Mutations at the interface between a nanobody and a plant heavy metal-associated protein

The target was heavy metal-associated isoprenylated plant protein 16-like from Lamiales, possibly a single domain of it. The site centred on a lysine-bearing helix and a neighbouring strand. All structures and binding effects described here were computed, and none were measured.

Target sequence: MKQKIVIKVSMNDEKSRSKALKISVCVSGVESAALTGGGKNQVEVVGEGIDAVELTRRLRKNVAYAELVSVGEGKKEAP

Starting nanobody (the binder): QVQLQESGGGLVQAGGSLRLSCAASGRTDNISLMAWFRQTPGKEREFVAAIFLGDGETLYADSVKGRLTISRGNAKNTVSLQMNVLKPDDTAVYYCAAVVMYGDRARNYWGQGTQVTVSS

Folding the sequences together gives this model.
Amino acid sequence: MKQKIVIKVSMNDEKSRSKALKISVCVSGVESAALTGGGKNQVEVVGEGIDAVELTRRLRKNVAYAELVSVGEGKKEAP
Amino acid sequence: QVQLQESGGGLVQAGGSLRLSCAASGRTDNISLMAWFRQTPGKEREFVAAIFLGDGETLYADSVKGRLTISRGNAKNTVSLQMNVLKPDDTAVYYCAAVVMYGDRARNYWGQGTQVTVSS
């Protein structure tokens, strides 16, 4: 099952936003990541077998304050 | 688009050292970060280390800090993982990853992996 996980991160500049994307795709199971939200203050990851707690912890450790917003199913099947 | 080739794996005695290398080829201009992961049988793939190709900043998993060192290789878009004081617990398939940035999006690419076996 593909997962879609959204993490809100206190990112105030392009450097921290870029770092958040890079860290997110280095979490096991993540296939892609994107900045979302009006102020680009959320990271949305899509993948399989993602540990959302670990993802949040990595962002907190390496970027800024982060909180898990949602965990849901992504698209049921990829082509 | 991006192809990754790992090398340097093998069998080593506990306490020994290995140096892994990974070279990226293809569309490498937008690679922002390269990383190493490892996976042992029956467990999830685990982050080991990463290096940001722009400023050289490094990240390490707590489990490997002080023993494993990621660095840039001699060739462009090449990274190495120096592995010292190896323990049987370090036995795993080690995967190289490259992170490519497209505006507000990022995508990773993976190599095929190289086996590291640490005997006691």

Residues were numbered sequentially along each chain, not by an antibody scheme. Each mutant was made from, and compared with, the best design so far.

The first mutant had arginine in place of binder Met101, which touched target Leu21 and Lys22, and tyrosine in place of Asn108, which hydrogen-bonded to the target backbone at Val25 and Val30. In the modelling, these CDR3 mutations appeared to compromise binding and were dropped. Arg101 hydrogen-bonded to target Ser18 and Tyr108 lay against target Val25, but the binder shifted, and neither mutation could be blamed alone.

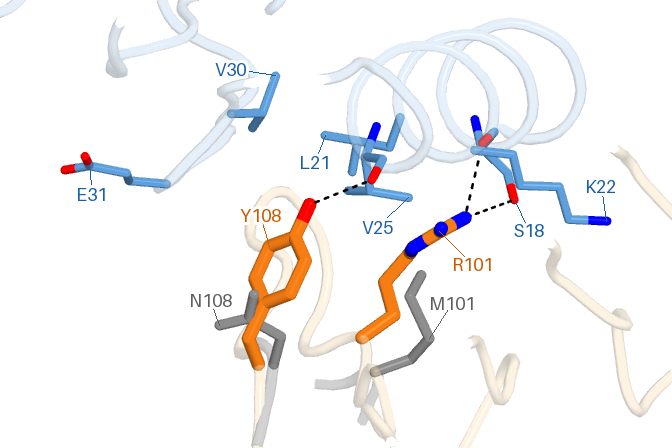
Arginine and tyrosine (orange) in place of Met101 and Asn108 (gray, overlaid on the new pose), with target Ser18, Leu21 and Val25 (blue). Only one of the repeated predictions is pictured each time, with dashes for its possible hydrogen bonds; the text counts only contacts that most of the models share.

Aspartate was next tried in place of binder Ser32, a CDR1 residue resting against target Lys22. The substitution was predicted to be neutral for affinity and was not kept. Asp32 formed a salt bridge with that lysine, a gain perhaps offset by the cost of stripping water from the charges.

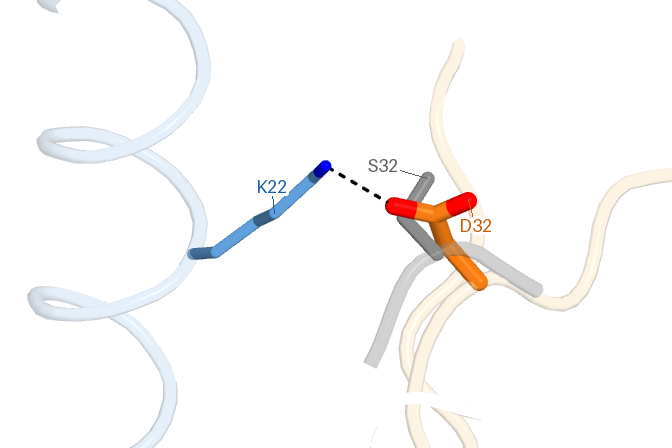
Aspartate in place of binder Ser32, with target Lys22.

Another mutant had tyrosine in place of the same Ser32, beside target Lys22. Introducing it raised predicted affinity, and it was carried forward. Tyr32 contacted target Leu21 as well as Lys22, suggesting that the ring covered nonpolar helix surface beyond the reach of serine or aspartate.

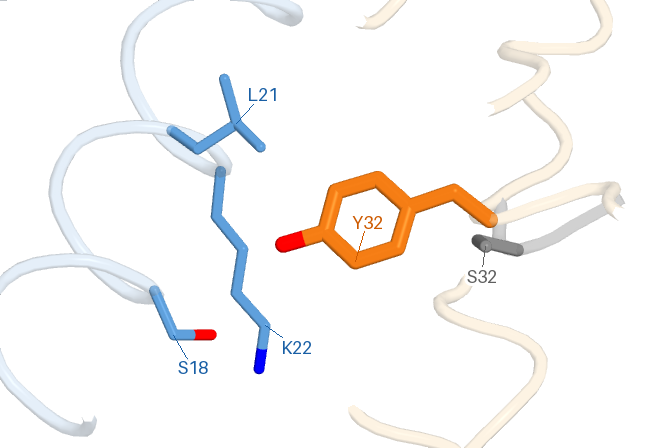
Tyrosine in place of binder Ser32 (old binder overlaid), with target Ser18, Leu21 and Lys22.

In CDR2, valine in place of Phe52 was paired with lysine in place of Asp55. The phenylalanine had leaned on target Lys22, and the aspartate had formed a salt bridge with it. Computationally, this mutant bound far less favorably than the best design so far and was discarded. Val52 only grazed the target lysine and Lys55 found no lasting partner, so lost packing and lost charge pairing may both have contributed.

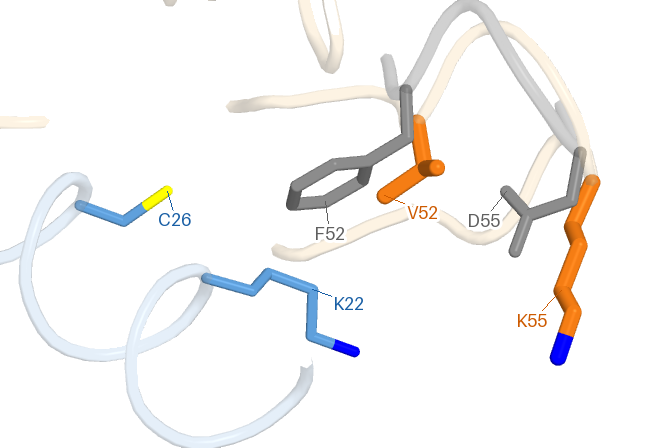
Valine and lysine in place of Phe52 and Asp55, with target Lys22 and Cys26.

The next mutant had tryptophan in place of CDR2 Glu57, which paired with target Lys19 and Lys22, and tyrosine in place of Asn108, which bonded to the backbone of target Val25, Val30 and Glu31. With these mutations, the binder was predicted to rank above the best design so far, and both were kept. Trp57 rested on target Lys22, while Tyr108 spread over target Val25, Val30, Glu31 and Ser32. The added packing may have outweighed the lost polar contacts.

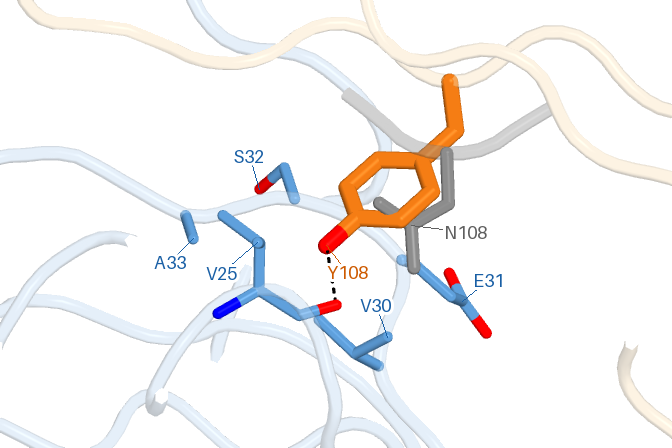
Tyrosine in place of Asn108, with target Val25 and Val30 to Ala33.

Leucine in place of binder Tyr32, which touched target Leu21, was combined with isoleucine in place of CDR2 Leu59, which touched target Cys26. In the modelling, the pair appeared to compromise binding severely and was dropped. The binder shifted, with Leu32 and Ile59 scarcely reaching target Val25 and Cys26, respectively. Side-chain shape thus seemed to matter beyond hydrophobicity.

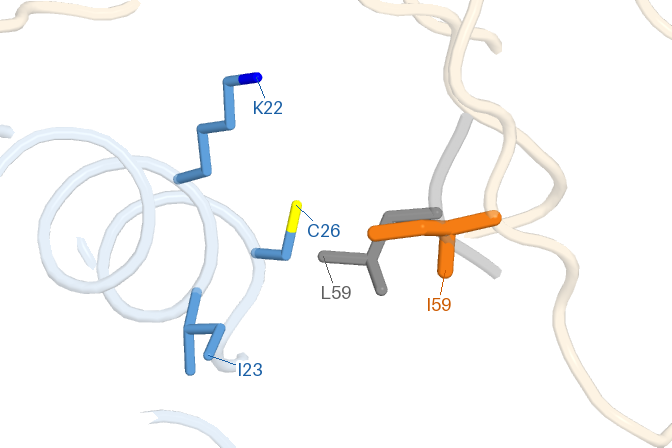
Isoleucine in place of Leu59, with target Lys22, Ile23 and Cys26.

Alanine was then put in place of Tyr32, which lay on target Leu21, and asparagine in place of Tyr108, which covered target Val25 and Val30 to Ser32. The double substitution reduced predicted affinity and was not kept. Ala32 touched target Lys22 instead of Leu21, and Asn108 regained its backbone hydrogen bonds. Loss of the ring at binder position 32 was a plausible cause, though it was not isolated here.

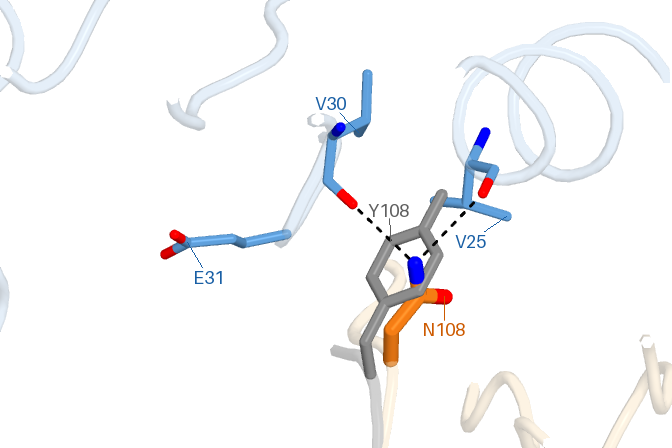
Asparagine in place of Tyr108 (old binder overlaid), with target Val25, Val30 and Glu31.

Aspartate was tried in place of binder Trp57, which rested on target Lys22. Introducing it raised predicted affinity, and it was carried forward. Asp57 formed a salt bridge with the lysine while other contacts stayed unchanged, suggesting that a complementary charge served better here than aromatic packing.

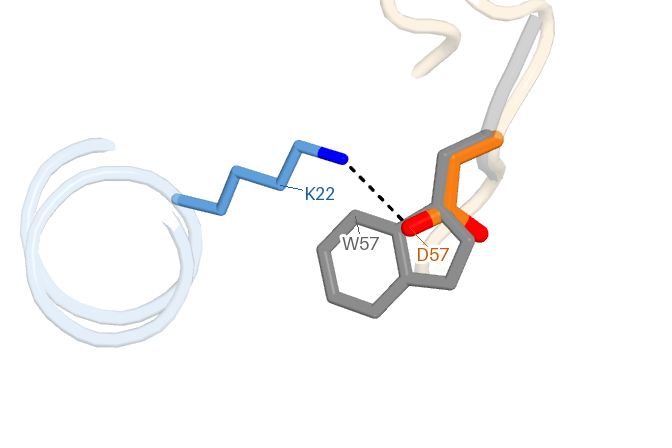
Aspartate in place of Trp57, with target Lys22.

Tryptophans were put in place of binder Asp55, which paired with target Lys22, and CDR3 Asp104, which paired with target Lys40 and touched Leu35. Computationally, this mutant bound much less favorably and was discarded. Trp55 made no stable contact, whereas Trp104 reached target Glu14, Arg17 and Ser18 as well as Leu35 and Lys40. The wider contact apparently could not make up for the lost salt bridges and lost packing elsewhere.

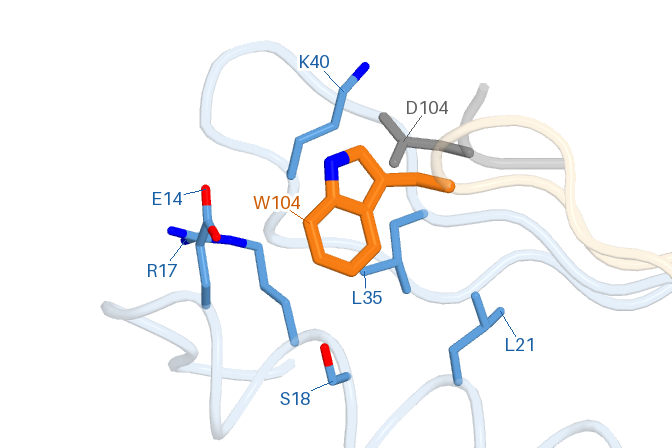
Tryptophan in place of Asp104, with target Glu14, Arg17, Ser18, Leu35 and Lys40.

Another mutant had leucine in place of CDR2 Ala50, which only brushed target Cys26. With this mutation, the binder was expected to rank below the best design so far, and alanine was retained. Leu50 had no steady target contact, and the binder moved, taking Tyr32 off target Leu21. The extra bulk may have disturbed neighbouring binder residues.

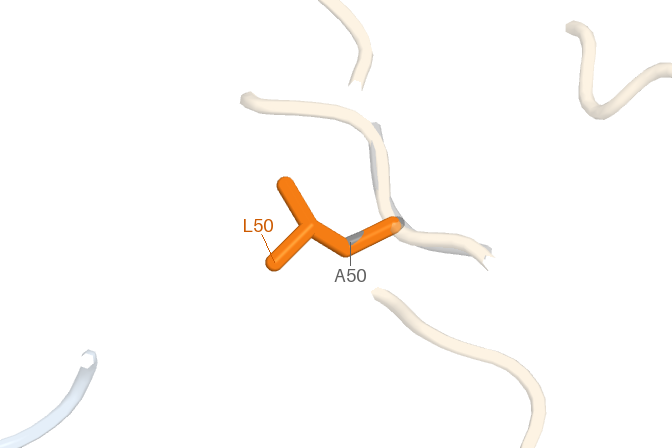
Leucine in place of Ala50, with the old binder overlaid on the new pose.

Aspartate was put in place of CDR3 Ala106, which sat against target Ala33 and shared a backbone hydrogen bond with it. In the modelling, the mutation appeared to compromise binding severely and was dropped. The binder could not be placed reliably, leaving its contacts unknown. A charged group probably fitted poorly where the backbones approached so closely.

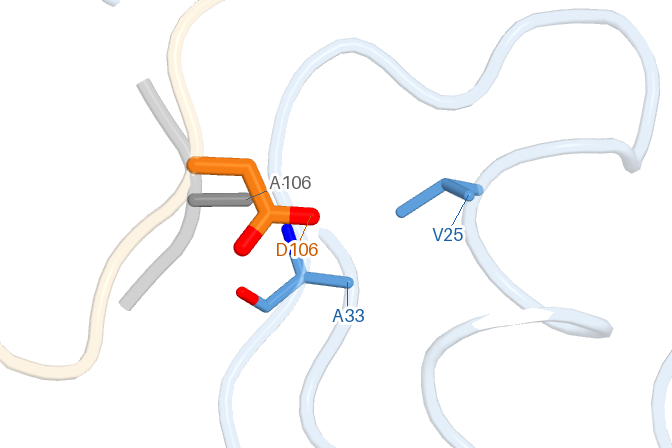
Aspartate in place of Ala106, with target Val25 and Ala33.

Serine in place of CDR1 Leu33, which touched target Val25, was combined with asparagine in place of Tyr108, which covered target Val25 and Val30 to Ser32. The double substitution enhanced predicted affinity and was carried forward. Ser33 hardly met the target, but Asn108 again bonded to the backbone of target Val25, Val30 and Glu31. Binder Val99 also regained target Val25, and binder Arg105 hydrogen-bonded to target Ser32. CDR3 may have seated better, though neither mutation could be credited alone.

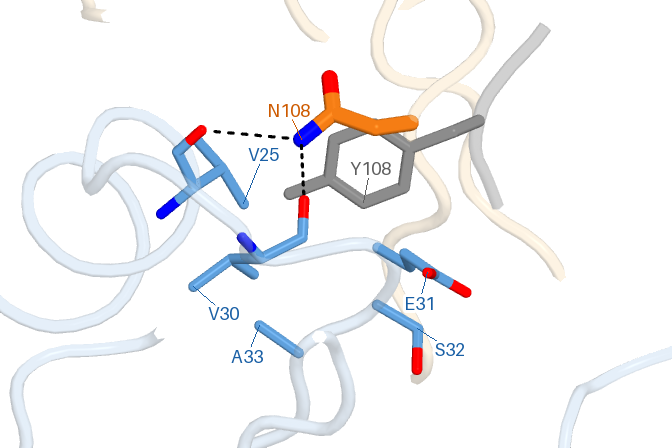
Asparagine in place of Tyr108, with target Val25 and Val30 to Ala33.

The next mutant had threonine in place of binder Asp104, which paired with target Lys40, and tryptophan in place of Arg105, which touched target Ser32 and Ala34 and paired with Glu44 and Glu77. Introducing them left predicted affinity about the same, and neither was kept. Thr104 made only marginal contact, while Trp105 covered target Ser32 to Ala34, Glu44, Val46 and Glu77. Broader packing may have balanced the lost salt bridges.

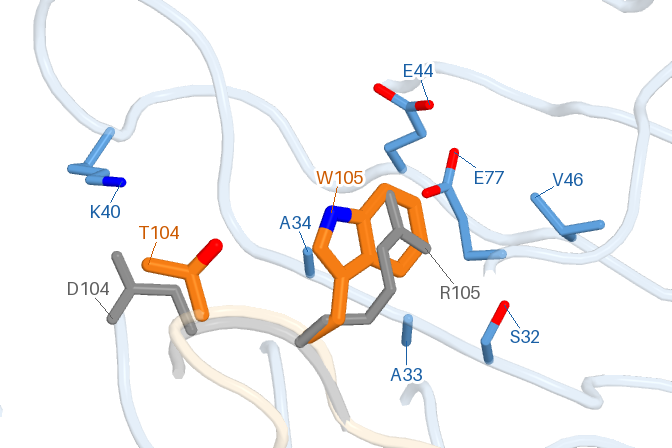
Threonine and tryptophan in place of Asp104 and Arg105, with target Ala34, Lys40, Glu44, Val46 and Glu77.

Glutamate was tried in place of binder Phe52, which leaned on target Lys22. Computationally, this mutant bound far less favorably and was discarded. Glu52 formed a salt bridge with the lysine, but binder Asp55 and Asp57 lost theirs, and Tyr32 left target Leu21. The added acid probably competed for an already satisfied charge while removing a useful ring.

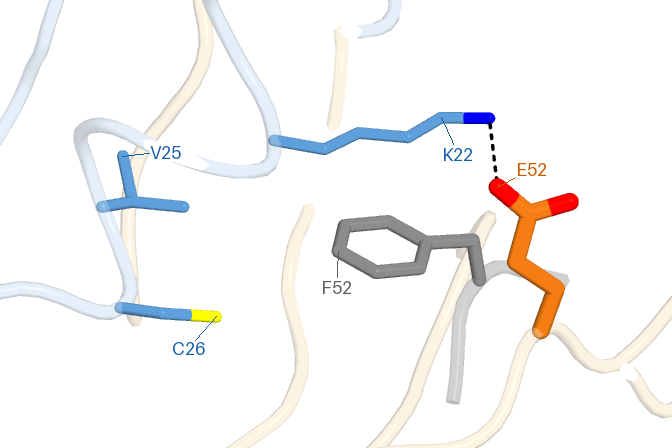
Glutamate in place of Phe52, with target Lys22, Val25 and Cys26.

Asparagine in place of binder Tyr32, which covered target Leu21 and Lys22, was paired with tryptophan in place of CDR3 Arg107, which engaged target Glu77, Ala78 and Pro79. With these mutations, the binder was predicted to rank far below the best design so far, and both were dropped. Asn32 scarcely reached target Lys22, which also lost its salt bridges to CDR2. Trp107 lay against the target's tail without the former salt bridge to Glu77. Disruption around the lysine was a plausible cause, but the mutations were not separated.

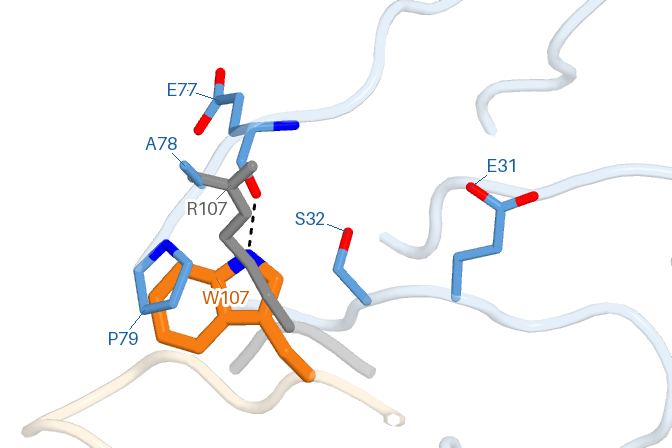
Tryptophan in place of Arg107, with target Ser32, Glu77, Ala78 and Pro79.

Lysine was put in place of binder Arg107, which paired with target Glu77, bonded to the Ala78 backbone and touched Pro79. In the modelling, the mutation appeared neutral and was not kept. Lys107 retained only the hydrogen bond to target Ala78, suggesting that the other contacts with this possibly flexible tail contributed little.

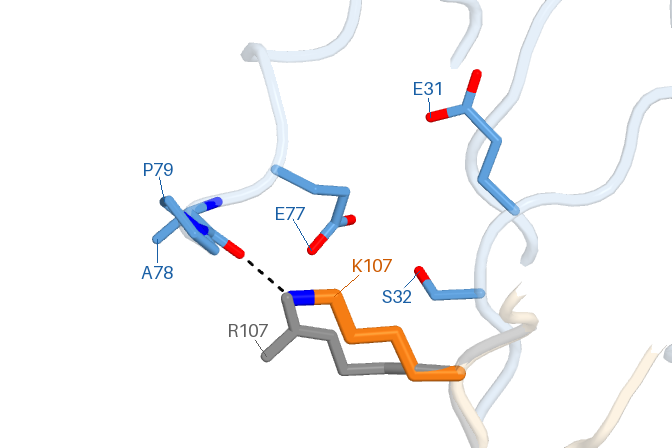
Lysine in place of Arg107, with target Glu77, Ala78 and Pro79.

The best design overall had tyrosine in place of binder Ser32, serine in place of Leu33 and aspartate in place of Glu57, with Asn108 restored. It was predicted to bind far better than the starting nanobody, and its interface was modelled with confidence.

Final sequence: QVQLQESGGGLVQAGGSLRLSCAASGRTDNIYSMAWFRQTPGKEREFVAAIFLGDGDTLYADSVKGRLTISRGNAKNTVSLQMNVLKPDDTAVYYCAAVVMYGDRARNYWGQGTQVTVSS

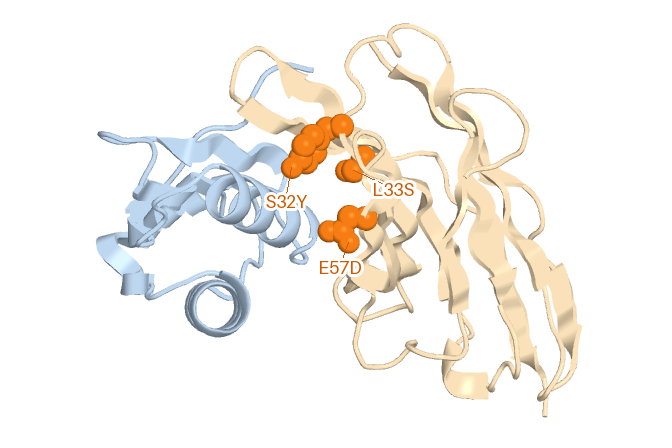
The final complex, with the target in pale blue, the binder in pale orange and the changed side chains Tyr32, Ser33 and Asp57 as orange spheres.

On the target helix, the predictions favored surrounding Lys22 with aromatic rings at binder positions 32 and 52 and short acids at 55 and 57. Rings suit the lysine's hydrocarbon stem and the adjacent Leu21, while acids suit its charged tip. Along the target strand, they favored a small alanine at binder position 106, pairing backbones with target Ala33. Binder Asn108 supplied further backbone hydrogen bonds, although both it and tyrosine appeared in better and worse mutants. The salt bridges of binder positions 104, 105 and 107 seemed more replaceable.

The predictions disfavored an acid at binder position 52 or 106, a bulky leucine at 50, and every combination that removed Tyr32 or Asp55. They favored preserving the arrangement around target Lys22 and the close backbone pairing over adding contacts at their expense.